The starting design was a 77-residue minibinder that laid two helices across a largely helical face of its target, the large ribosomal subunit protein uL22 from Rhabditida.

Target sequence: MGKIHYSKQPENSTKSCKARGSDLRVHFKNTHETAQAIKHMPLKRAIRFLENVKEKKEIVPFRKFNHRVGRKAQTKAWGHTQGRWPKKSAEFLLQLLRLVIF

Starting binder sequence: DEEEEEFEEFQKEIMQEIKKVIQEVRKTKKDIDEKTKEKIFKKIVDYVSEQFELKFKGKSKKPSFPKELLNFILKNQ

Predicted complex (target, then binder):
Amino acid sequence: MGKIHYSKQPENSTKSCKARGSDLRVHFKNTHETAQAIKHMPLKRAIRFLENVKEKKEIVPFRKFNHRVGRKAQTKAWGHTQGRWPKKSAEFLLQLLRLVIF
Amino acid sequence: DEEEEEFEEFQKEIMQEIKKVIQEVRKTKKDIDEKTKEKIFKKIVDYVSEQFELKFKGKSKKPSFPKELLNFILKNQ
Repeated sequence: MGKIHYSKQPENSTKSCKARGSDLRVHFKNTHETAQAIKHMPLKRAIRFLENVKEKKEIVPFRKFNHRVGRKAQTKAWGHTQGRWPKKSAEFLLQLLRLVIF
Repeated sequence: DEEEEEFEEFQKEIMQEIKKVIQEVRKTKKDIDEKTKEKIFKKIVDYVSEQFELKFKGKSKKPSFPKELLNFILKNQ
């Protein structure tokens, strides 16, 4: 009697990403959460934090839009459980902050 | 894909709105102290956070002009 994980058999289930709601909202909510994370940091700390997020050395806690966001050990530093490392969002905010500083 | 392109285009639009305000600042005042830079940073973060939330909720197609940032900068001249 074999235990069959249906998700393994249809590895091409990713072909239904559009049906799963692999949607635009993920990228926008990532940027919102990243901006919220740096909101109360001094400017120089925020820049270092964003650089570290790109390298997965620090994490962005997902507090508002946390549906289906995985639990990560790094969020312990925030007193939280769910988080991500949204590289594109961090890079965008870095570009903005560097523009304004100079 | 199309979703990634829309995200990148929205980022560019936000950047353009911020640049409009920064260009006005650079025309009128050169010496901005570090404390004012921190406040400008906070205003930018608030603007970005709100615009991306509105876009995520489907309530906005184009970013609004960052008038609160501009008003703050003009008030501190």

The binder's first helix ran from target L24, H27 and F28 along a hydrophobic strip formed by target F92, L96 and L99. Its second helix began beside the target loop containing M41 and P42, passed target I38, and ended near target F28, H32 and F65. All structures and binding outcomes described here were computed, and none was measured. Each mutant was built on the working design, meaning the best design up to that point.

The first mutant was F7L/F56M. Binder F7 had rested against target H27, F28 and K88, and binder F56 against target R25, K29 and F65. When the pair was modeled, the complex was destabilized, so the starting design stayed. L7 no longer reached target K88, while M56 touched target F28, K29 and F65 and formed a backbone hydrogen bond with target R25. Removing two aromatic rings may have loosened the packing, though neither substitution was tested alone.

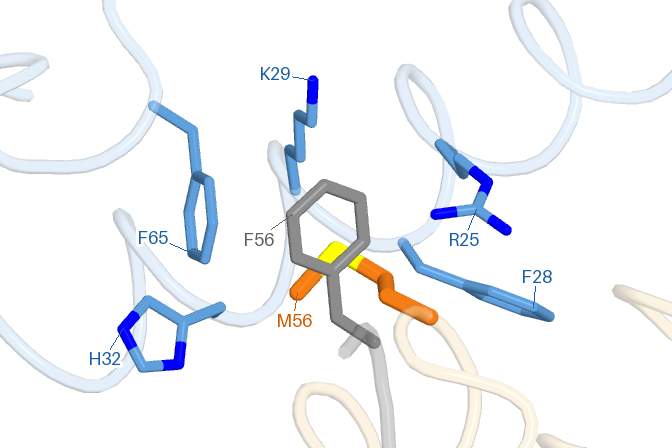
F56M beside target R25, F28, K29, H32 and F65, with the old side chain in gray, the new one in orange and target residues in blue. Dashes in these pictures mark polar contacts in a single prediction; the discussion ignores those that don't recur across predictions.

E38D shortened a binder glutamate that lay against target P42 and L43 and hydrogen-bonded to the L43 backbone. The prediction flagged a possible loss of affinity, and the substitution was dropped. Aspartate kept the hydrogen bond but gave up the packing, and binder R26 lost its bonds to the target backbone. Since the charge was unchanged, glutamate's extra methylene probably supplied useful reach and contact surface.

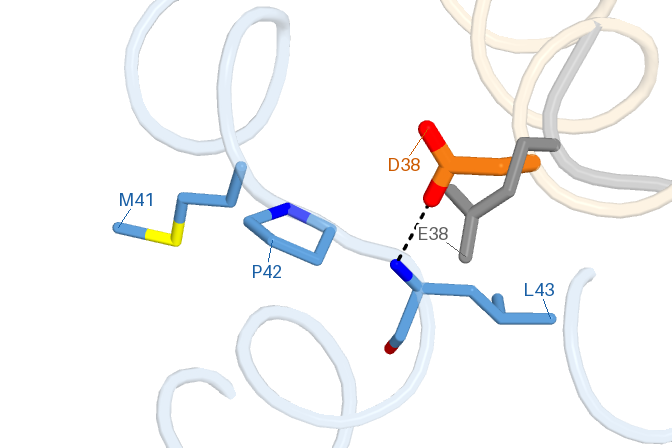
E38D beside target M41, P42 and L43.

F7Y/K42L added a hydroxyl to the binder ring next to target H27, F28 and K88, and replaced a lysine bonded to the backbone of target K39 and M41. There was reason to expect neither stronger nor weaker binding, and the pair was not kept. Y7 hydrogen-bonded to target T31 and S89, L42 only grazed target K39, and binder D46 formed a salt bridge with that lysine. The polar gains and losses may have canceled.

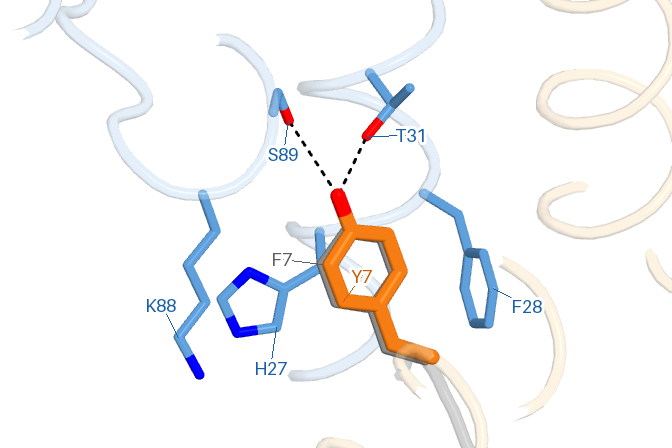
F7Y with target H27, F28, T31, K88 and S89, the old binder laid onto the new pose.

In I14A/F41Y, binder I14 had touched target F92, and binder F41 had sat among target I38, L43, A46 and L97. Compared with the working design, this mutant was predicted to preserve affinity, and it was set aside. A14 scarcely reached target F92, although binder V48 now met that ring. Y41 retained much of the hydrophobic packing and bonded to the backbone of target I38 and M41, perhaps offsetting the smaller side chain at position 14.

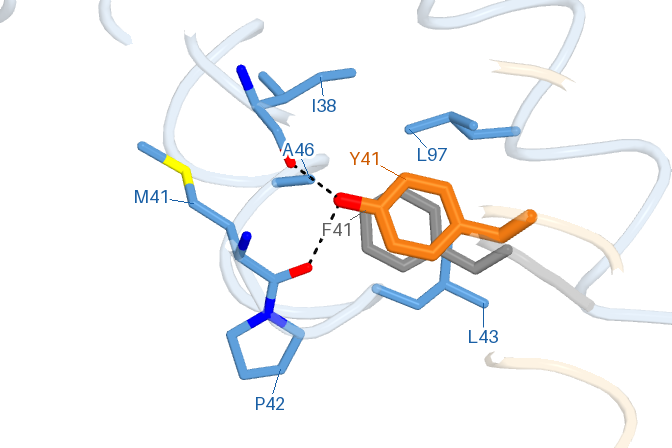
F41Y among target I38, M41, P42, L43, A46 and L97.

F41K/F52L replaced the same binder F41 along with binder F52, which had contacted target F28, T31, H32 and F92. For this mutant, predicted affinity improved, and it became the working design. K41 hydrogen-bonded to the backbone of target I38, K39 and M41 while still lying against target L43 and L97. L52 kept the old contacts except target F92, and binder E3 gained bonds to the backbone of target V26 and H27. Lysine plausibly suited its site because a helix end exposes carbonyl oxygens to the ammonium group, while the methylenes can cover nonpolar neighbors. The gain, however, belonged to the pair.

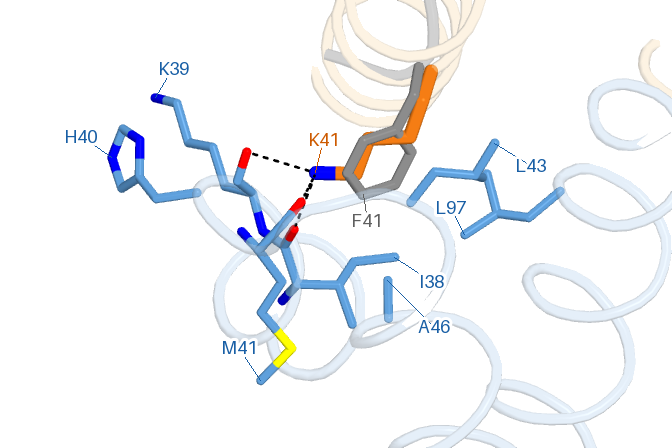
F41K among target I38, K39, H40, M41, L43, A46 and L97.

I44V/F56L trimmed binder I44, which touched target L96, and binder F56, which now lay against target F28, K29, H32 and F65. These substitutions undermined the modeled interaction and were discarded. V44 met target V100 instead of L96, and L56 touched target R25, F28 and K29 but neither H32 nor F65. Poorer coverage at either site could have been responsible.

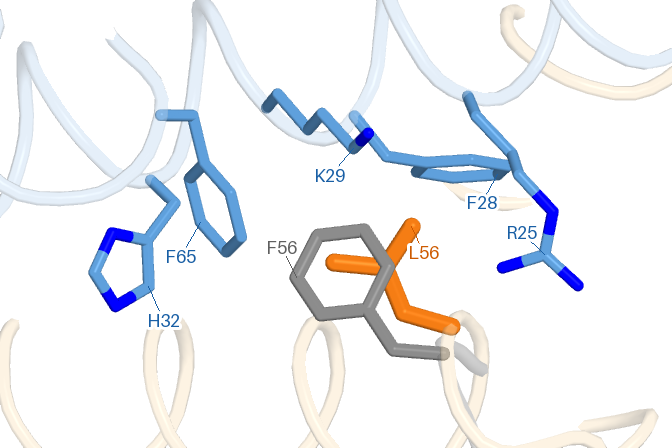
F56L beside target R25, F28, K29, H32 and F65.

K41F/L52S exchanged the backbone-binding lysine for the original phenylalanine and put serine in place of the leucine touching target F28, T31 and H32. In the model, the complex became less stable, and the working design stood. F41 recovered its hydrophobic contacts but could not donate the lysine's hydrogen bonds. S52 kept the leucine's neighbors and bonded to the backbone of target H32. The result was consistent with a useful role for binder K41, although serine may also have carried a cost.

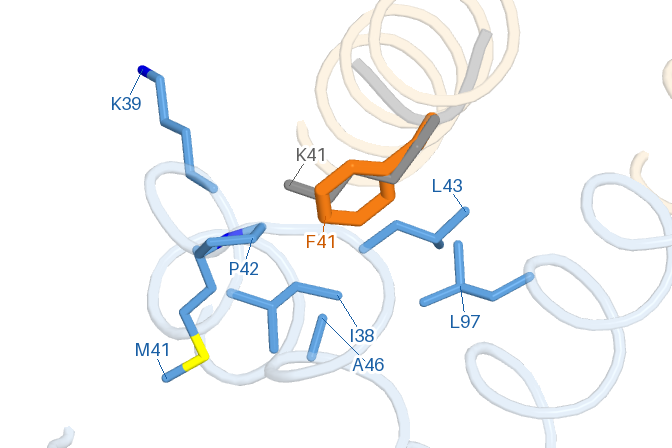
K41F among target I38, K39, M41, P42, L43, A46 and L97.

V45I/E53H altered a binder valine nestled against target A35, I38 and K39, and a glutamate that formed a salt bridge with target K64. The prediction flagged a possible large loss of affinity, and the pair was rejected. I45 touched target I38 and L97, while H53 touched target H32 and hydrogen-bonded to target K64. The whole binder shifted, and its distant E3 and E4 lost hydrogen bonds. Extra bulk at position 45 may have displaced the helix, though the lost charge pair was another candidate.

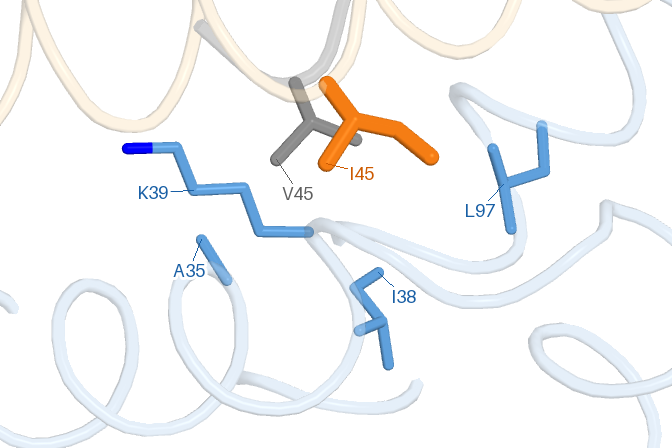
V45I beside target A35, I38, K39 and L97.

K19A/F56I changed binder K19, which leaned on target L99, and the binder ring covering target F28, K29, H32 and F65. There was reason to expect about the same binding, so neither substitution was carried forward. A19 hardly met target L99, whereas I56 kept all of the ring's partners. Binder E53 traded its salt bridge for a hydrogen bond to target H32. Position 56 apparently did not require an aromatic ring in this setting.

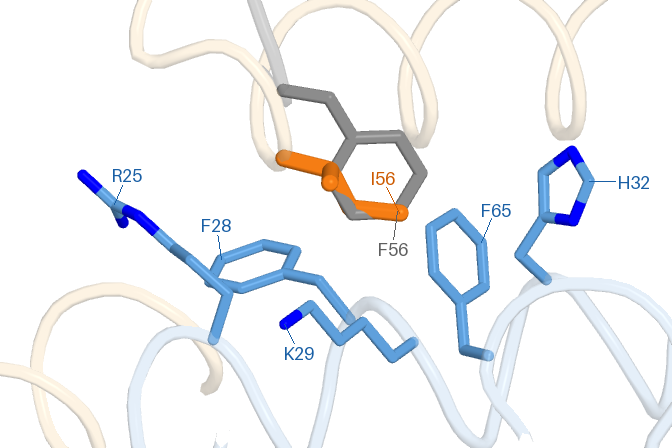
F56I beside target R25, F28, K29, H32 and F65.

I44V/F56M again shortened the binder isoleucine on target L96, this time with methionine replacing the ring on target F28, K29, H32 and F65. Relative to the working design, it was predicted to reduce affinity and was dropped. V44 only brushed target V100, M56 retained just target F28, and binder E3 lost its bonds to the target backbone. Thinner packing was a likely cause, but the two sites could not be separated.

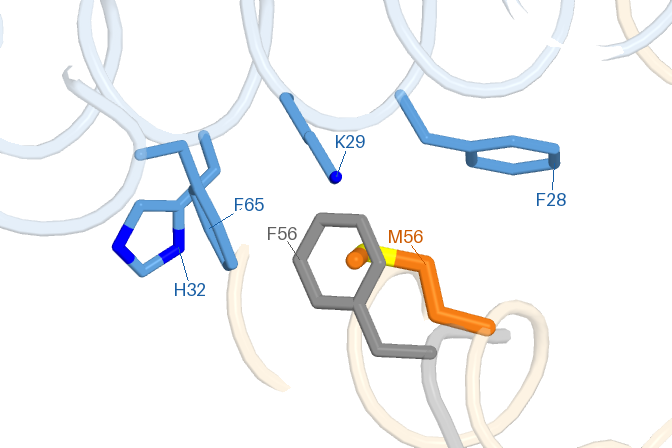
F56M beside target F28, K29, H32 and F65.

F10Y/I14V changed the first helix, where binder F10 touched target F28 and binder I14 touched target F92 and L96. For this mutant, computed affinity declined, and the working design was retained. Y10 reached target F92 as well as F28, and V14 kept both of its partners. These contacts did not explain the decline.

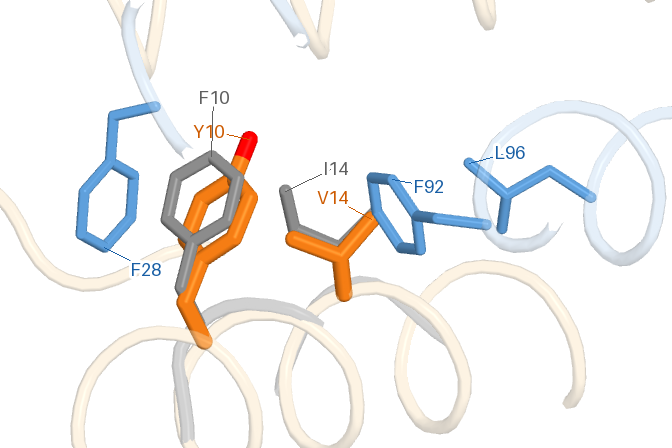
F10Y and I14V with target F28, F92 and L96, the old binder laid onto the new pose.

E38R reversed the charge of the binder glutamate that touched target P42 and L43 and bonded to the L43 backbone. Owing to this substitution, the predicted interaction was weakened, and glutamate stayed. R38 still touched target P42, but it left L43 and bonded to the backbone of target H40. A carboxylate can accept a hydrogen bond from a backbone NH at the start of a helix, which arginine's side chain cannot. Together with E38D, this suggested that the site favored an acceptor with glutamate's length.

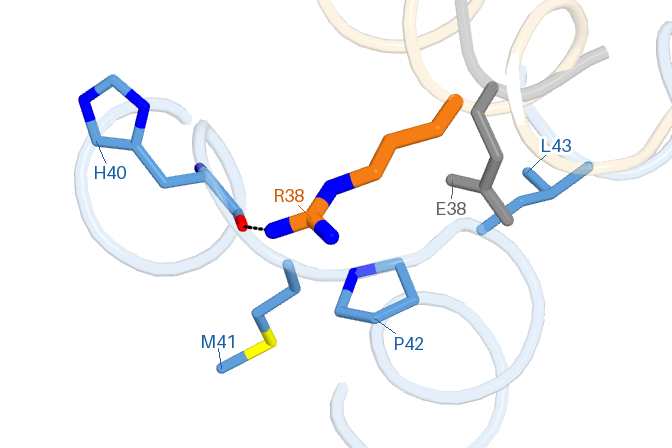
E38R beside target H40, M41, P42 and L43.

K41D reversed the charge of the binder lysine bonded to the backbone of target I38, K39 and M41. When it was modeled, the complex was strongly destabilized, and lysine was retained. D41 still touched target L43 and L97 but made none of those bonds. This single substitution showed the position's importance directly, probably because a short, negative side chain could offer no hydrogen to the carbonyl oxygens and would tend to repel them.

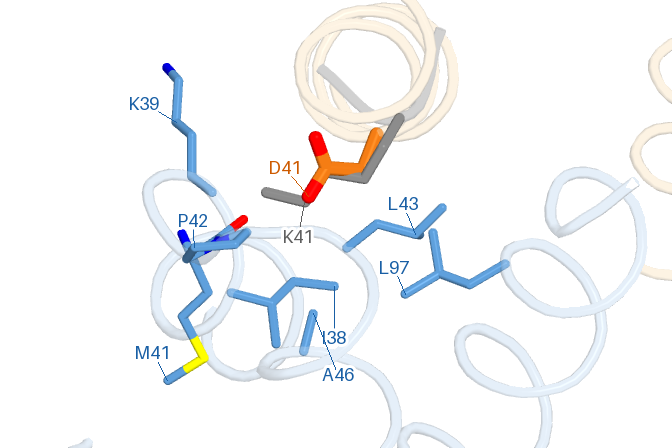
K41D among target I38, K39, M41, P42, L43, A46 and L97.

In E3D/F7Y, binder E3 had touched target R25 and H27 and bonded to the backbone of target V26 and H27, while binder F7 had met target H27, F28 and T31. The prediction flagged the pair as possibly neutral for affinity, and it was not adopted. D3 lost the backbone bonds and settled against target L24 and the like-charged D23. Y7 again bonded to target T31 and S89, which may have compensated.

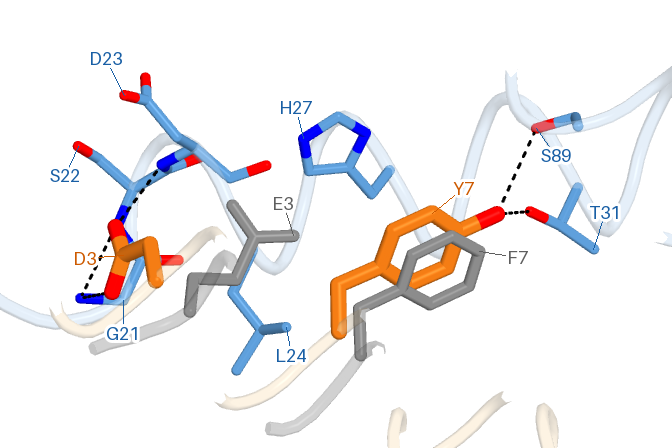
E3D and F7Y with target G21, S22, D23, L24, H27, T31 and S89.

L52Q placed a polar amide where binder leucine had contacted target F28, T31 and H32. There was reason to expect stronger binding, and this mutant became the working design. Q52 lay against target F28 and T31 with no hydrogen bond of its own to the target, so its local contacts did not explain the gain. Elsewhere, binder E8 formed a salt bridge with target K88 and binder Q11 bonded to target H27, while binder E3 and E4 gave up earlier hydrogen bonds. The benefit may have come indirectly, through the seating of the first helix.

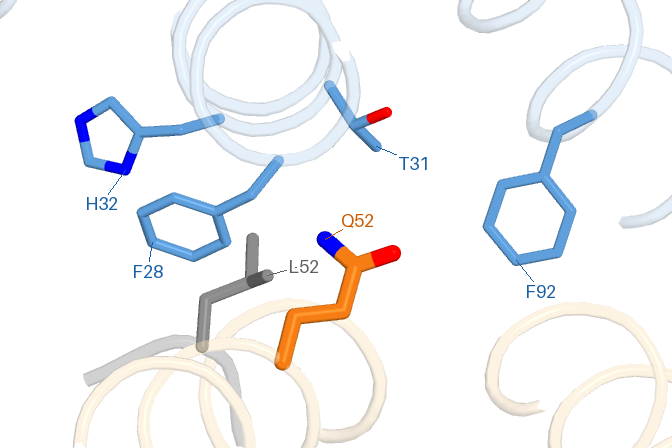
L52Q beside target F28, T31, H32 and F92.

I14V/F56M changed binder I14, now touching target F92, and binder F56, now resting on target R25 and F28. Compared with the working design, the pair was predicted to lower affinity and was left out. V14 still met target F92, and M56 touched target F28 and made a backbone hydrogen bond with target R25. The contacts changed little, so reduced hydrophobic bulk was only a tentative explanation.

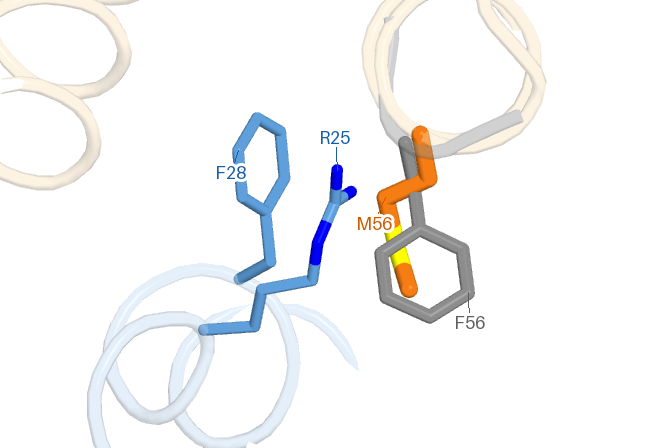
F56M beside target R25 and F28.

The best design overall therefore carried F41K/F52Q relative to the start, with position 52 reached by way of leucine. It was predicted to bind far better than the starting design, and its interface was modeled with confidence.

Final binder sequence: DEEEEEFEEFQKEIMQEIKKVIQEVRKTKKDIDEKTKEKIKKKIVDYVSEQQELKFKGKSKKPSFPKELLNFILKNQ

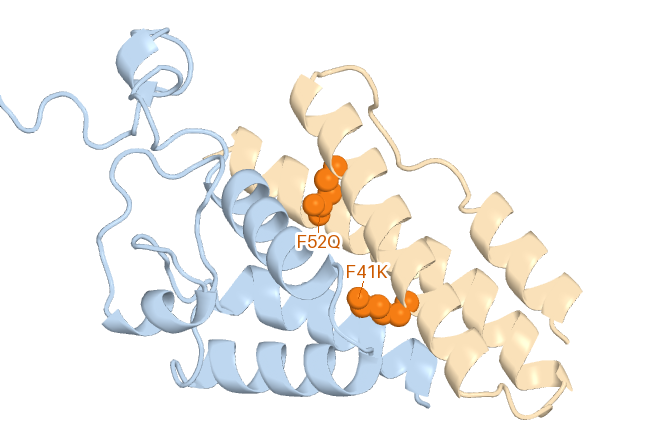
The whole final complex, with the target in pale blue, the binder in pale orange and the side chains that differ from the start as orange spheres.

Taken together, the predictions favored a binder that satisfied the exposed backbone from target I38 to L43. At binder position 41 they favored lysine, a long, positive hydrogen-bond donor that could also cover target L43 and L97, and they strongly disfavored aspartate. At binder position 38 they favored glutamate over both aspartate and arginine. At binder position 52, beside target F28 and T31, they preferred glutamine to leucine.

The rest of the favored interface was largely hydrophobic. Binder I14, M15, I18, I44 and V48 covered target F92 and L96, and binder F7 and F56 flanked target F28, with polar support from binder E4, E8 and Q11. Tyrosine at position 7 and isoleucine at position 56 appeared tolerable. On the weaker evidence of paired substitutions, the predictions argued against valine at binder positions 14 and 44, against methionine or leucine at position 56, and especially against combining a bulkier residue at position 45 with histidine at position 53.